How does a protein grip a helical surface where acidic side chains lie among greasy ones? The leucines favor burial, but every carboxylate covered along with them gives up water and needs a polar partner in return. That was the problem posed by this site on the TnpV protein of Enterococcus.

The target sequence was: MNSQSIQLSNQKKYDQPLQDYGVIAKEYLKEKYLIQYTTLLTEGTLMEYLHELQTEAINQEMLLEEEMLQERSYPKTENPLVIEAHLKVIQSLAREQVITDLQIQIDNL

The starting binder was a nanobody: EVQLVESGGGLVQPGGSLRLSCAASGFTFRLYAMSWVRQAPGKGLEWVAVIKQDGSDKDYVDSVKGRFTISRDNAKKSLYLQMNSLRAEDTAVYYCARVFSTRFYRRRLGAFVRGQGTLVTVSS

The two are predicted to dock like this:
Amino acid sequence: MNSQSIQLSNQKKYDQPLQDYGVIAKEYLKEKYLIQYTTLLTEGTLMEYLHELQTEAINQEMLLEEEMLQERSYPKTENPLVIEAHLKVIQSLAREQVITDLQIQIDNL
Amino acid sequence: EVQLVESGGGLVQPGGSLRLSCAASGFTFRLYAMSWVRQAPGKGLEWVAVIKQDGSDKDYVDSVKGRFTISRDNAKKSLYLQMNSLRAEDTAVYYCARVFSTRFYRRRLGAFVRGQGTLVTVSS
């Protein structure tokens, strides 16, 4: 076990650049709720919030994809290209839902 | 690290009341909707109630409407569940959870449970 990894999660998490869902959340909050965006920025809580949303969105996508795979039948084929296309459809559906849920979370601030 | 600590459970007779508390730390509590979920003996997790960030919106599973009241105190970083007119079927371990989305896939509520929960036993 590396004791440095515990300390990194507490401070450097919020220093790192936002990615994917974090950028989506930031742009949505800024474009639609500029006053709330500015308030979080001046309070020093903006980057903590956006990183937490980014992390939660990634976790939710993984959970949704797993559930969708259990609910939807796999294609009856051994062709890896057809199987990969099926998985990409599931990823796309899960992503659309996660983005919607992320926006609703921000709407409720 | 996100921490949620539940308390207030105990043994109570049918018709009795209990008030559950949840102490939150490691995140900016006021920015998140919060929920209560429960697990009855031998059953899966069931969503119980949710409350909006500022306390203005609340929703409940049908079986507890009119009997349970969710509330929060953002200054104290605390979530509450007032449970009145308790019934045997309310017997469960109760957990608080930070909300992102619960509306489509309730089978995965365990991924949102962070604490040990607090046991409520309703028995004669």

Residues are numbered sequentially along each chain, not by an antibody scheme. A script chose the edits, always applying them to the best binder so far, the current lead. Nothing here was measured: the structures and effects on binding were computed, and are presumably reasonable guesses.

## Design 1: positions 30, 103 and 111

We begin with R30->S + R103->S + A111->G. The two arginines formed salt bridges with the target's E43 and D101, respectively, and A111 rested on its L63. The combination was predicted to be severely damaging, and no reliable pose emerged. Losing two charge pairs was a plausible cause.

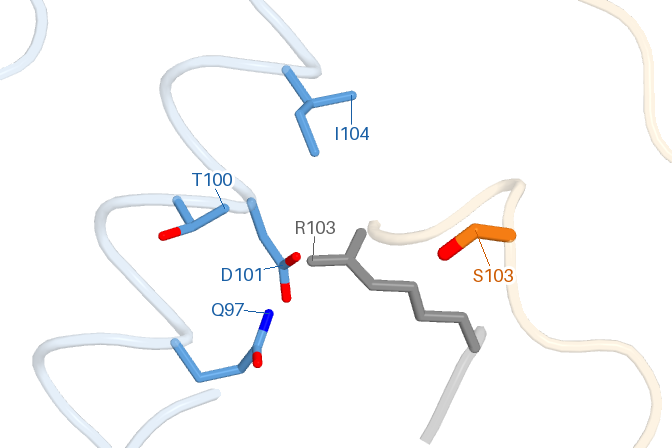
R103->S is overlaid on the earlier pose near target D101 and I104, with the old side chain gray, the new one orange and target residues blue. In every panel, a dashed line is a polar contact in that particular model; the discussion ignores those that don't recur across predictions.

## Design 2: positions 100, 103 and 104

Next came F100->K + R103->N + F104->T, all in CDR3. F100 nestled among the target's E56, A57, Q60, V98, D101 and L102, while R103 paired with its D101 and F104 touched its Q97. The prediction was heavy damage, with no dependable placement. Lysine might seem suited to acidic neighbors, but probably could not replace a broad ring's packing.

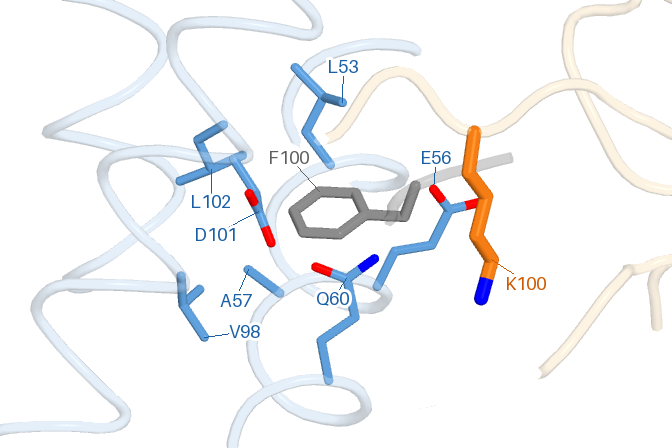
F100->K is shown among target E56, A57, Q60, D101 and L102.

## Design 3: positions 100, 103 and 108

F100->P + R103->K + R108->Y changed that ring and arginine again, along with R108, which paired with target E67. This too was predicted to be very damaging. The complex was left uncertain, so keeping a positive charge at 103 apparently could not offset the other changes.

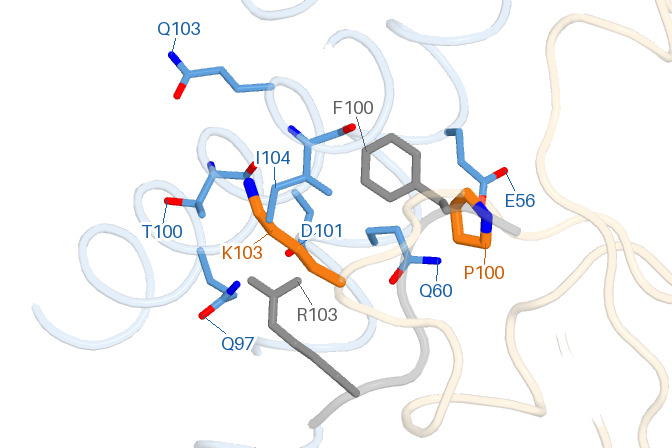
F100->P + R103->K is overlaid on the earlier pose near target E56, Q60 and D101.

## Design 4: position 31

In CDR1, L31->Y replaced a leucine lying against the target's L40, Y49 and L109. The edit was predicted to be damaging. Yet tyrosine kept those neighbors and added hydrogen bonds to target E43, T45 and, through its backbone, Q105. Elsewhere, binder F100 lost target V98. Perhaps the new bonds did not repay the cost of stripping water from polar groups.

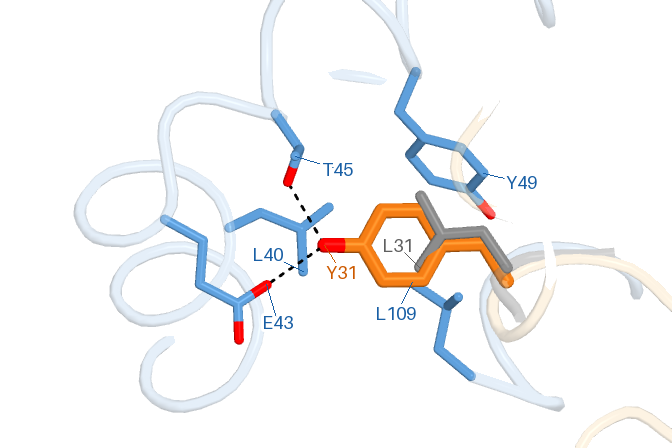
L31->Y is shown beside target L40, E43, T45 and Y49.

## Design 5: position 30

What about R30->E, which reversed the charge paired with target E43? This single edit was predicted to be severely damaging, leaving no credible pose. Most likely, an attraction had become a repulsion between carboxylates.

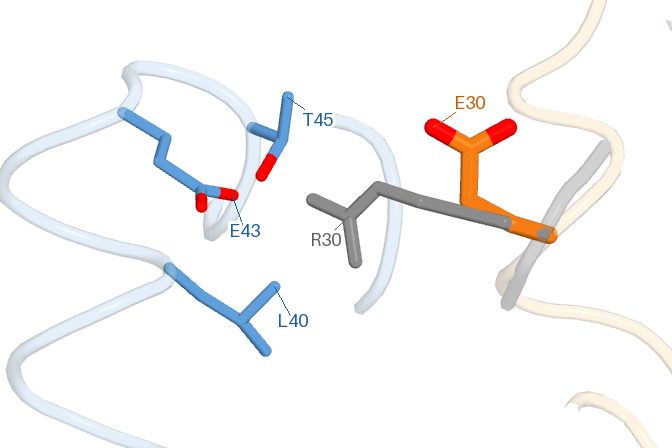
R30->E is overlaid on the earlier pose near target L40, E43 and T45.

## Design 6: positions 31, 32 and 107

L31->F + Y32->W + R107->G enlarged two CDR1 residues that both leaned on target Y49, and removed an arginine that only grazed target E67. The set was predicted to be advantageous and became the current lead.

F31 kept the leucine's partners and added target T45 and Q105. W32 spread across the target's Y49, E52, L53, E56 and Q105, hydrogen bonding to E52, while G107 made no lasting contact. An indole offers both a wide face and a hydrogen bond donor, which may suit this mixed surface, though its contribution was not isolated.

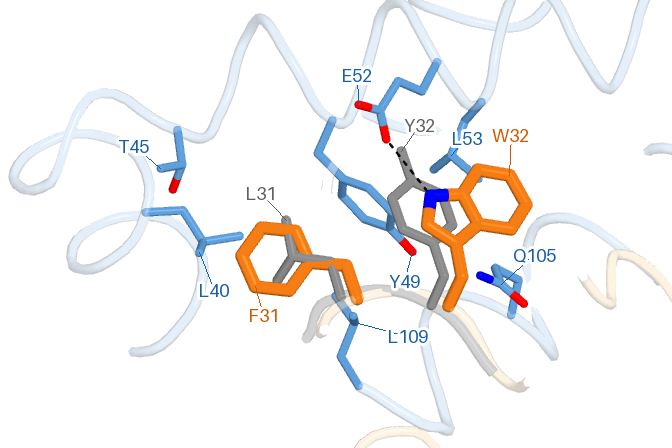
L31->F + Y32->W is shown against target L40, Y49, E52 and L53.

## Design 7: position 101

S101->P removed a CDR3 serine that hydrogen bonded to target D101. Proline was predicted to be advantageous, and was carried forward. The pose shifted, setting its ring against the target's D101, I104 and Q105, and binder F100 also reached Q105. Added packing and a stiffer loop may have outweighed the lost bond.

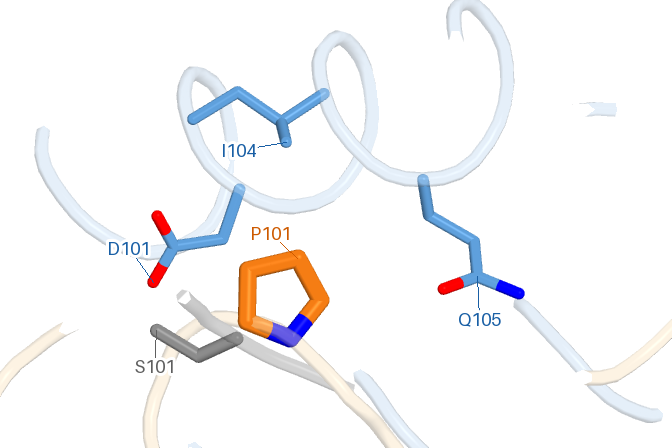
S101->P is shown with target D101, I104 and Q105.

## Design 8: positions 31, 102 and 103

Then came F31->R + T102->H + R103->Y. F31 covered the patch around target L40, T102 hydrogen bonded to target D101, and R103 now reached target Q60 and E67. Together the edits were predicted to be damaging. R31 gained a salt bridge to target E43, but H102 merely rested on D101 and Y103 found no stable partner. The CDR3 losses may have exceeded the gain.

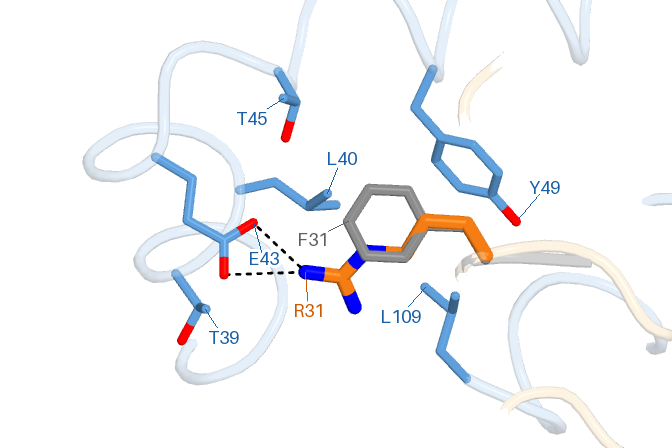
F31->R is shown near target L40, E43, Y49 and L109.

## Design 9: positions 30, 32 and 101

R30->S + W32->Y + P101->S removed the partner of target E43, the indole over target Y49 and E52, and the proline against target I104. Severe damage was predicted. In a shifted pose, S30 had no lasting contact and Y32 only skimmed the helix. S101 regained its hydrogen bond to target D101, apparently too little compensation for a loosened CDR1.

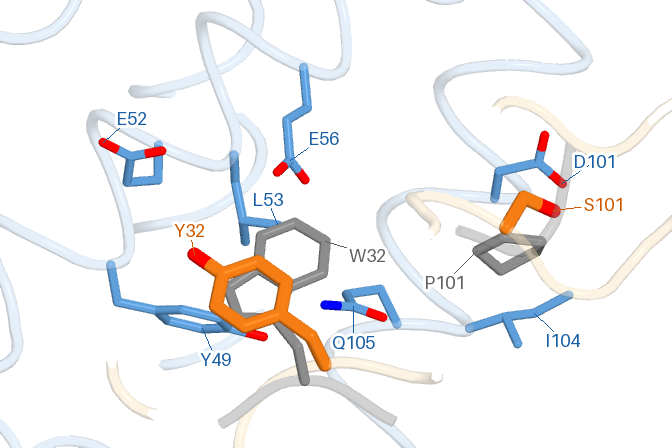
W32->Y + P101->S is shown with target Y49, E52, D101 and I104.

## Design 10: positions 27, 102 and 108

Before F27->Y + T102->R + R108->H, F27 brushed target E52, T102 bonded to target D101, and R108 paired with target E67 and E71. The edits were predicted to be tolerated, with essentially no change, so the current lead stayed. Y27 settled onto E52, R102 scarcely reached D101, and H108 hydrogen bonded to E67. Gains and losses may have cancelled.

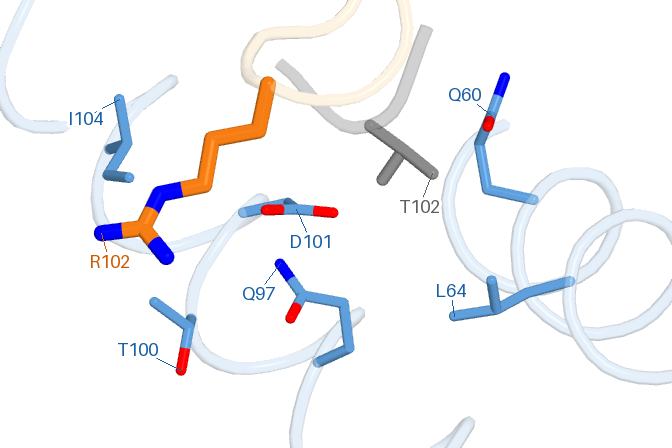
T102->R is shown near target Q60, L64 and D101.

## Design 11: position 102

T102->P replaced a threonine that touched the target's Q60 and L64 and bonded to its D101 through both side chain and backbone. This second proline was predicted to be damaging. It lay against target I104, while binder R103 lost its salt bridge to target E67. Proline has neither a hydroxyl nor a backbone NH, which plausibly mattered in this pose.

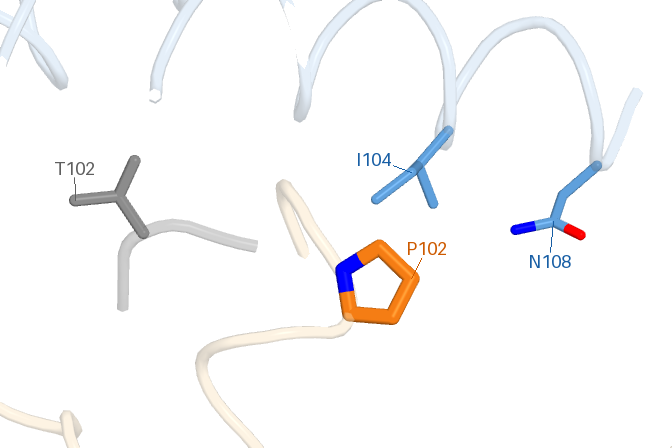
T102->P is shown near target I104 and N108, with the old binder overlaid on the new pose.

## Design 12: positions 31, 102 and 104

F31->M + T102->P + F104->Y changed the same threonine, the ring on the target's L40 patch, and a phenylalanine with no persistent contact. This combination was predicted to be advantageous, and it became the current lead.

The pose moved. M31 held the target's L40, Y49 and L109, P102 covered its D101, I104 and Q105, and P101 reached its Q60, which Y104 only brushed. Since P102 alone had been unfavorable, context mattered. Flexible methionine may have let the loops settle differently, but its effect could not be separated from that of Y104.

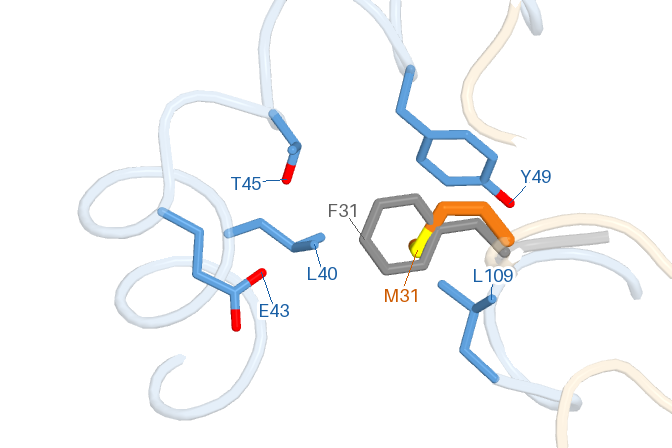
F31->M is shown against target L40, Y49 and L109.

## Design 13: positions 32, 52 and 100

W32->V + K52->V + F100->Y altered both rings flanking target E56, plus a CDR2 lysine in glancing contact with target N108. The result was predicted to be highly damaging, and no trustworthy pose remained. Valine probably could not cover the indole's footprint, and the added hydroxyl at 100 may have fitted poorly.

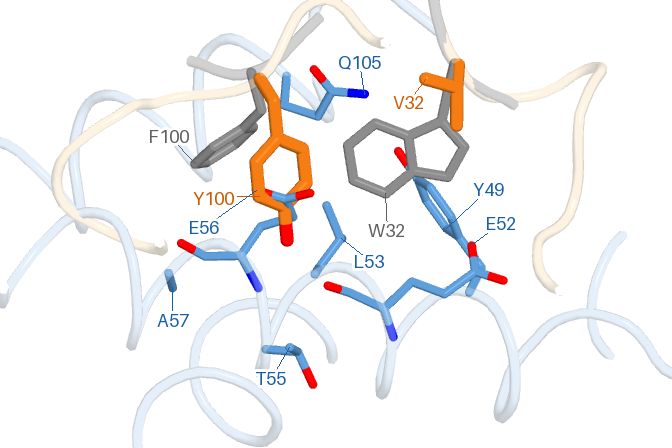
W32->V + F100->Y is overlaid on the earlier pose near target Y49, E52, E56 and Q105.

## Design 14: positions 52, 100 and 102

K52->N + F100->L + P102->A replaced that peripheral lysine and two residues lying on target D101 and Q105. Again the edits were predicted to be severely damaging, without a convincing complex. Both CDR3 replacements were nonpolar, suggesting that shape mattered as well as greasiness.

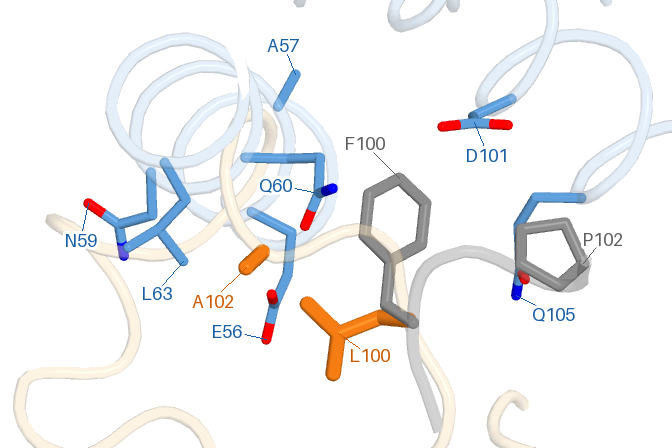
F100->L + P102->A is overlaid on the earlier pose near target E56, Q60, D101 and Q105.

## Design 15: positions 26, 100 and 104

In G26->D + F100->P + Y104->I, the old glycine hovered near target E48 and E52, the tyrosine near target Q60, and F100 spanned two helices. The predicted damage was large. D26 remained peripheral, and I104 gained the target's L64, Q97 and D101, but P100 kept only its E56. Lost ring packing was a likely cause, perhaps compounded by placing an acid near acids.

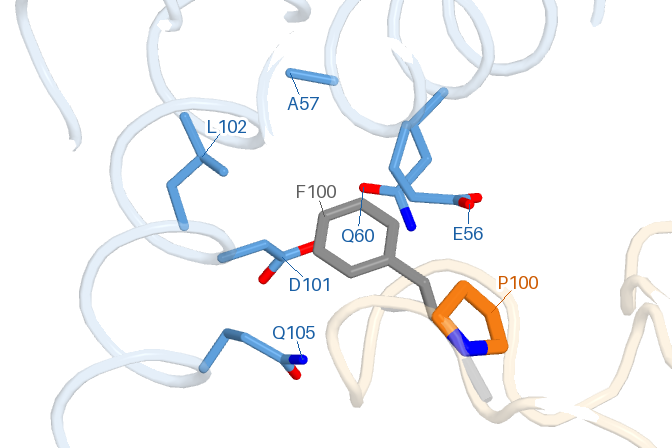
F100->P is shown among target E56, Q60, D101 and L102.

## Design 16: positions 31, 32 and 101

M31->Y + W32->Y + P101->S changed two residues around target Y49 and the proline on target Q60 and D101. These edits were predicted to be strongly damaging. The pose shifted and both Y31 and S101 made hydrogen bonds, but Y32 retained only Y49, and binder T28 lost target E48 and E52. Extra hydrogen bonds seemed a poor exchange for broad packing.

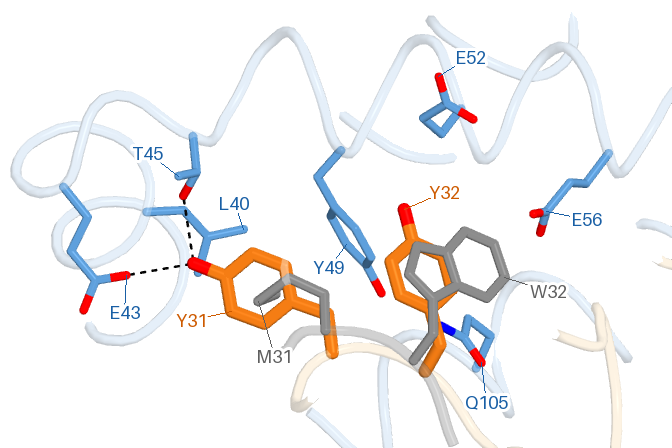
M31->Y + W32->Y is shown with target E43, T45, Y49 and E52.

## Design 17: positions 31, 53 and 113

M31->I + Q53->L + V113->N replaced the methionine on the target's L40 patch and two residues that lightly touched its N108 and E56, respectively. The set was predicted to be very damaging, with no reliable pose. The earlier contacts did not readily explain so large an effect.

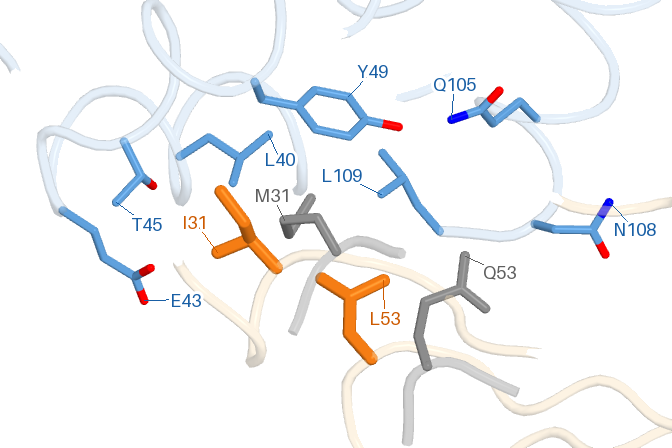
M31->I + Q53->L is shown near target L40, Y49, N108 and L109.

## Design 18: positions 31, 100 and 102

M31->E + F100->R + P102->Q replaced residues resting on the target's L40, L102 and I104, respectively. Severe damage was predicted, and the binder could not be placed with confidence. Burying charged or polar groups against those hydrocarbon side chains was probably costly.

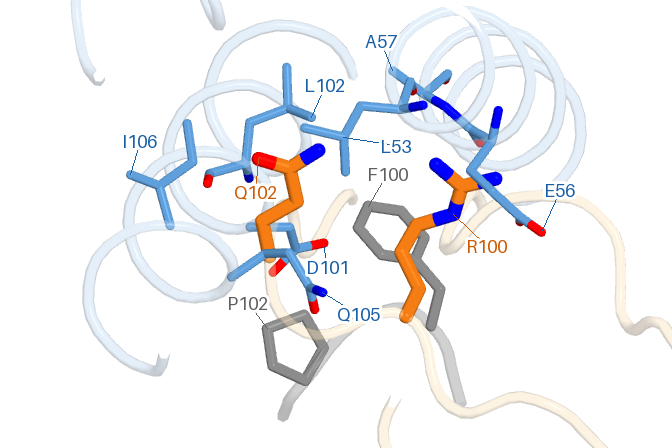
F100->R + P102->Q is overlaid on the earlier pose near target E56, D101, L102 and Q105.

## What the predictions favored

Design 12 was the best overall, predicted to be far better than the start. It carried L31->M + Y32->W + S101->P + T102->P + F104->Y + R107->G, and its interface was modelled with confidence.

Its sequence was: EVQLVESGGGLVQPGGSLRLSCAASGFTFRMWAMSWVRQAPGKGLEWVAVIKQDGSDKDYVDSVKGRFTISRDNAKKSLYLQMNSLRAEDTAVYYCARVFPPRYYRGRLGAFVRGQGTLVTVSS

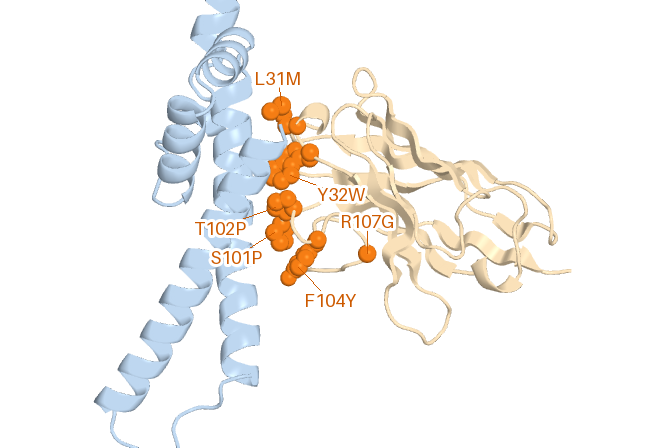
The final complex is shown with the target pale blue, the binder pale orange and side chains that differ from the start as orange spheres.

So what did this target want? The predictions favored close nonpolar packing bordered by positive charge. In CDR1, that meant arginine at 30 for target E43, a nonpolar residue such as methionine at 31 for target L40, Y49 and L109, and tryptophan at 32, which joined binder T28 in hydrogen bonding to target E52. In CDR3, it meant phenylalanine at 100 between the helices, proline at 101, and arginines at 98 and 103 for target E56 and D101. Proline at 102 was favored only alongside M31 and Y104.

The predictions argued against an acid at binder position 30 and tyrosine at 31. Every design that replaced F100 or W32 also fared much worse, although other edits always came along. Above all, they discouraged trading a well-fitted ring for a few extra polar contacts.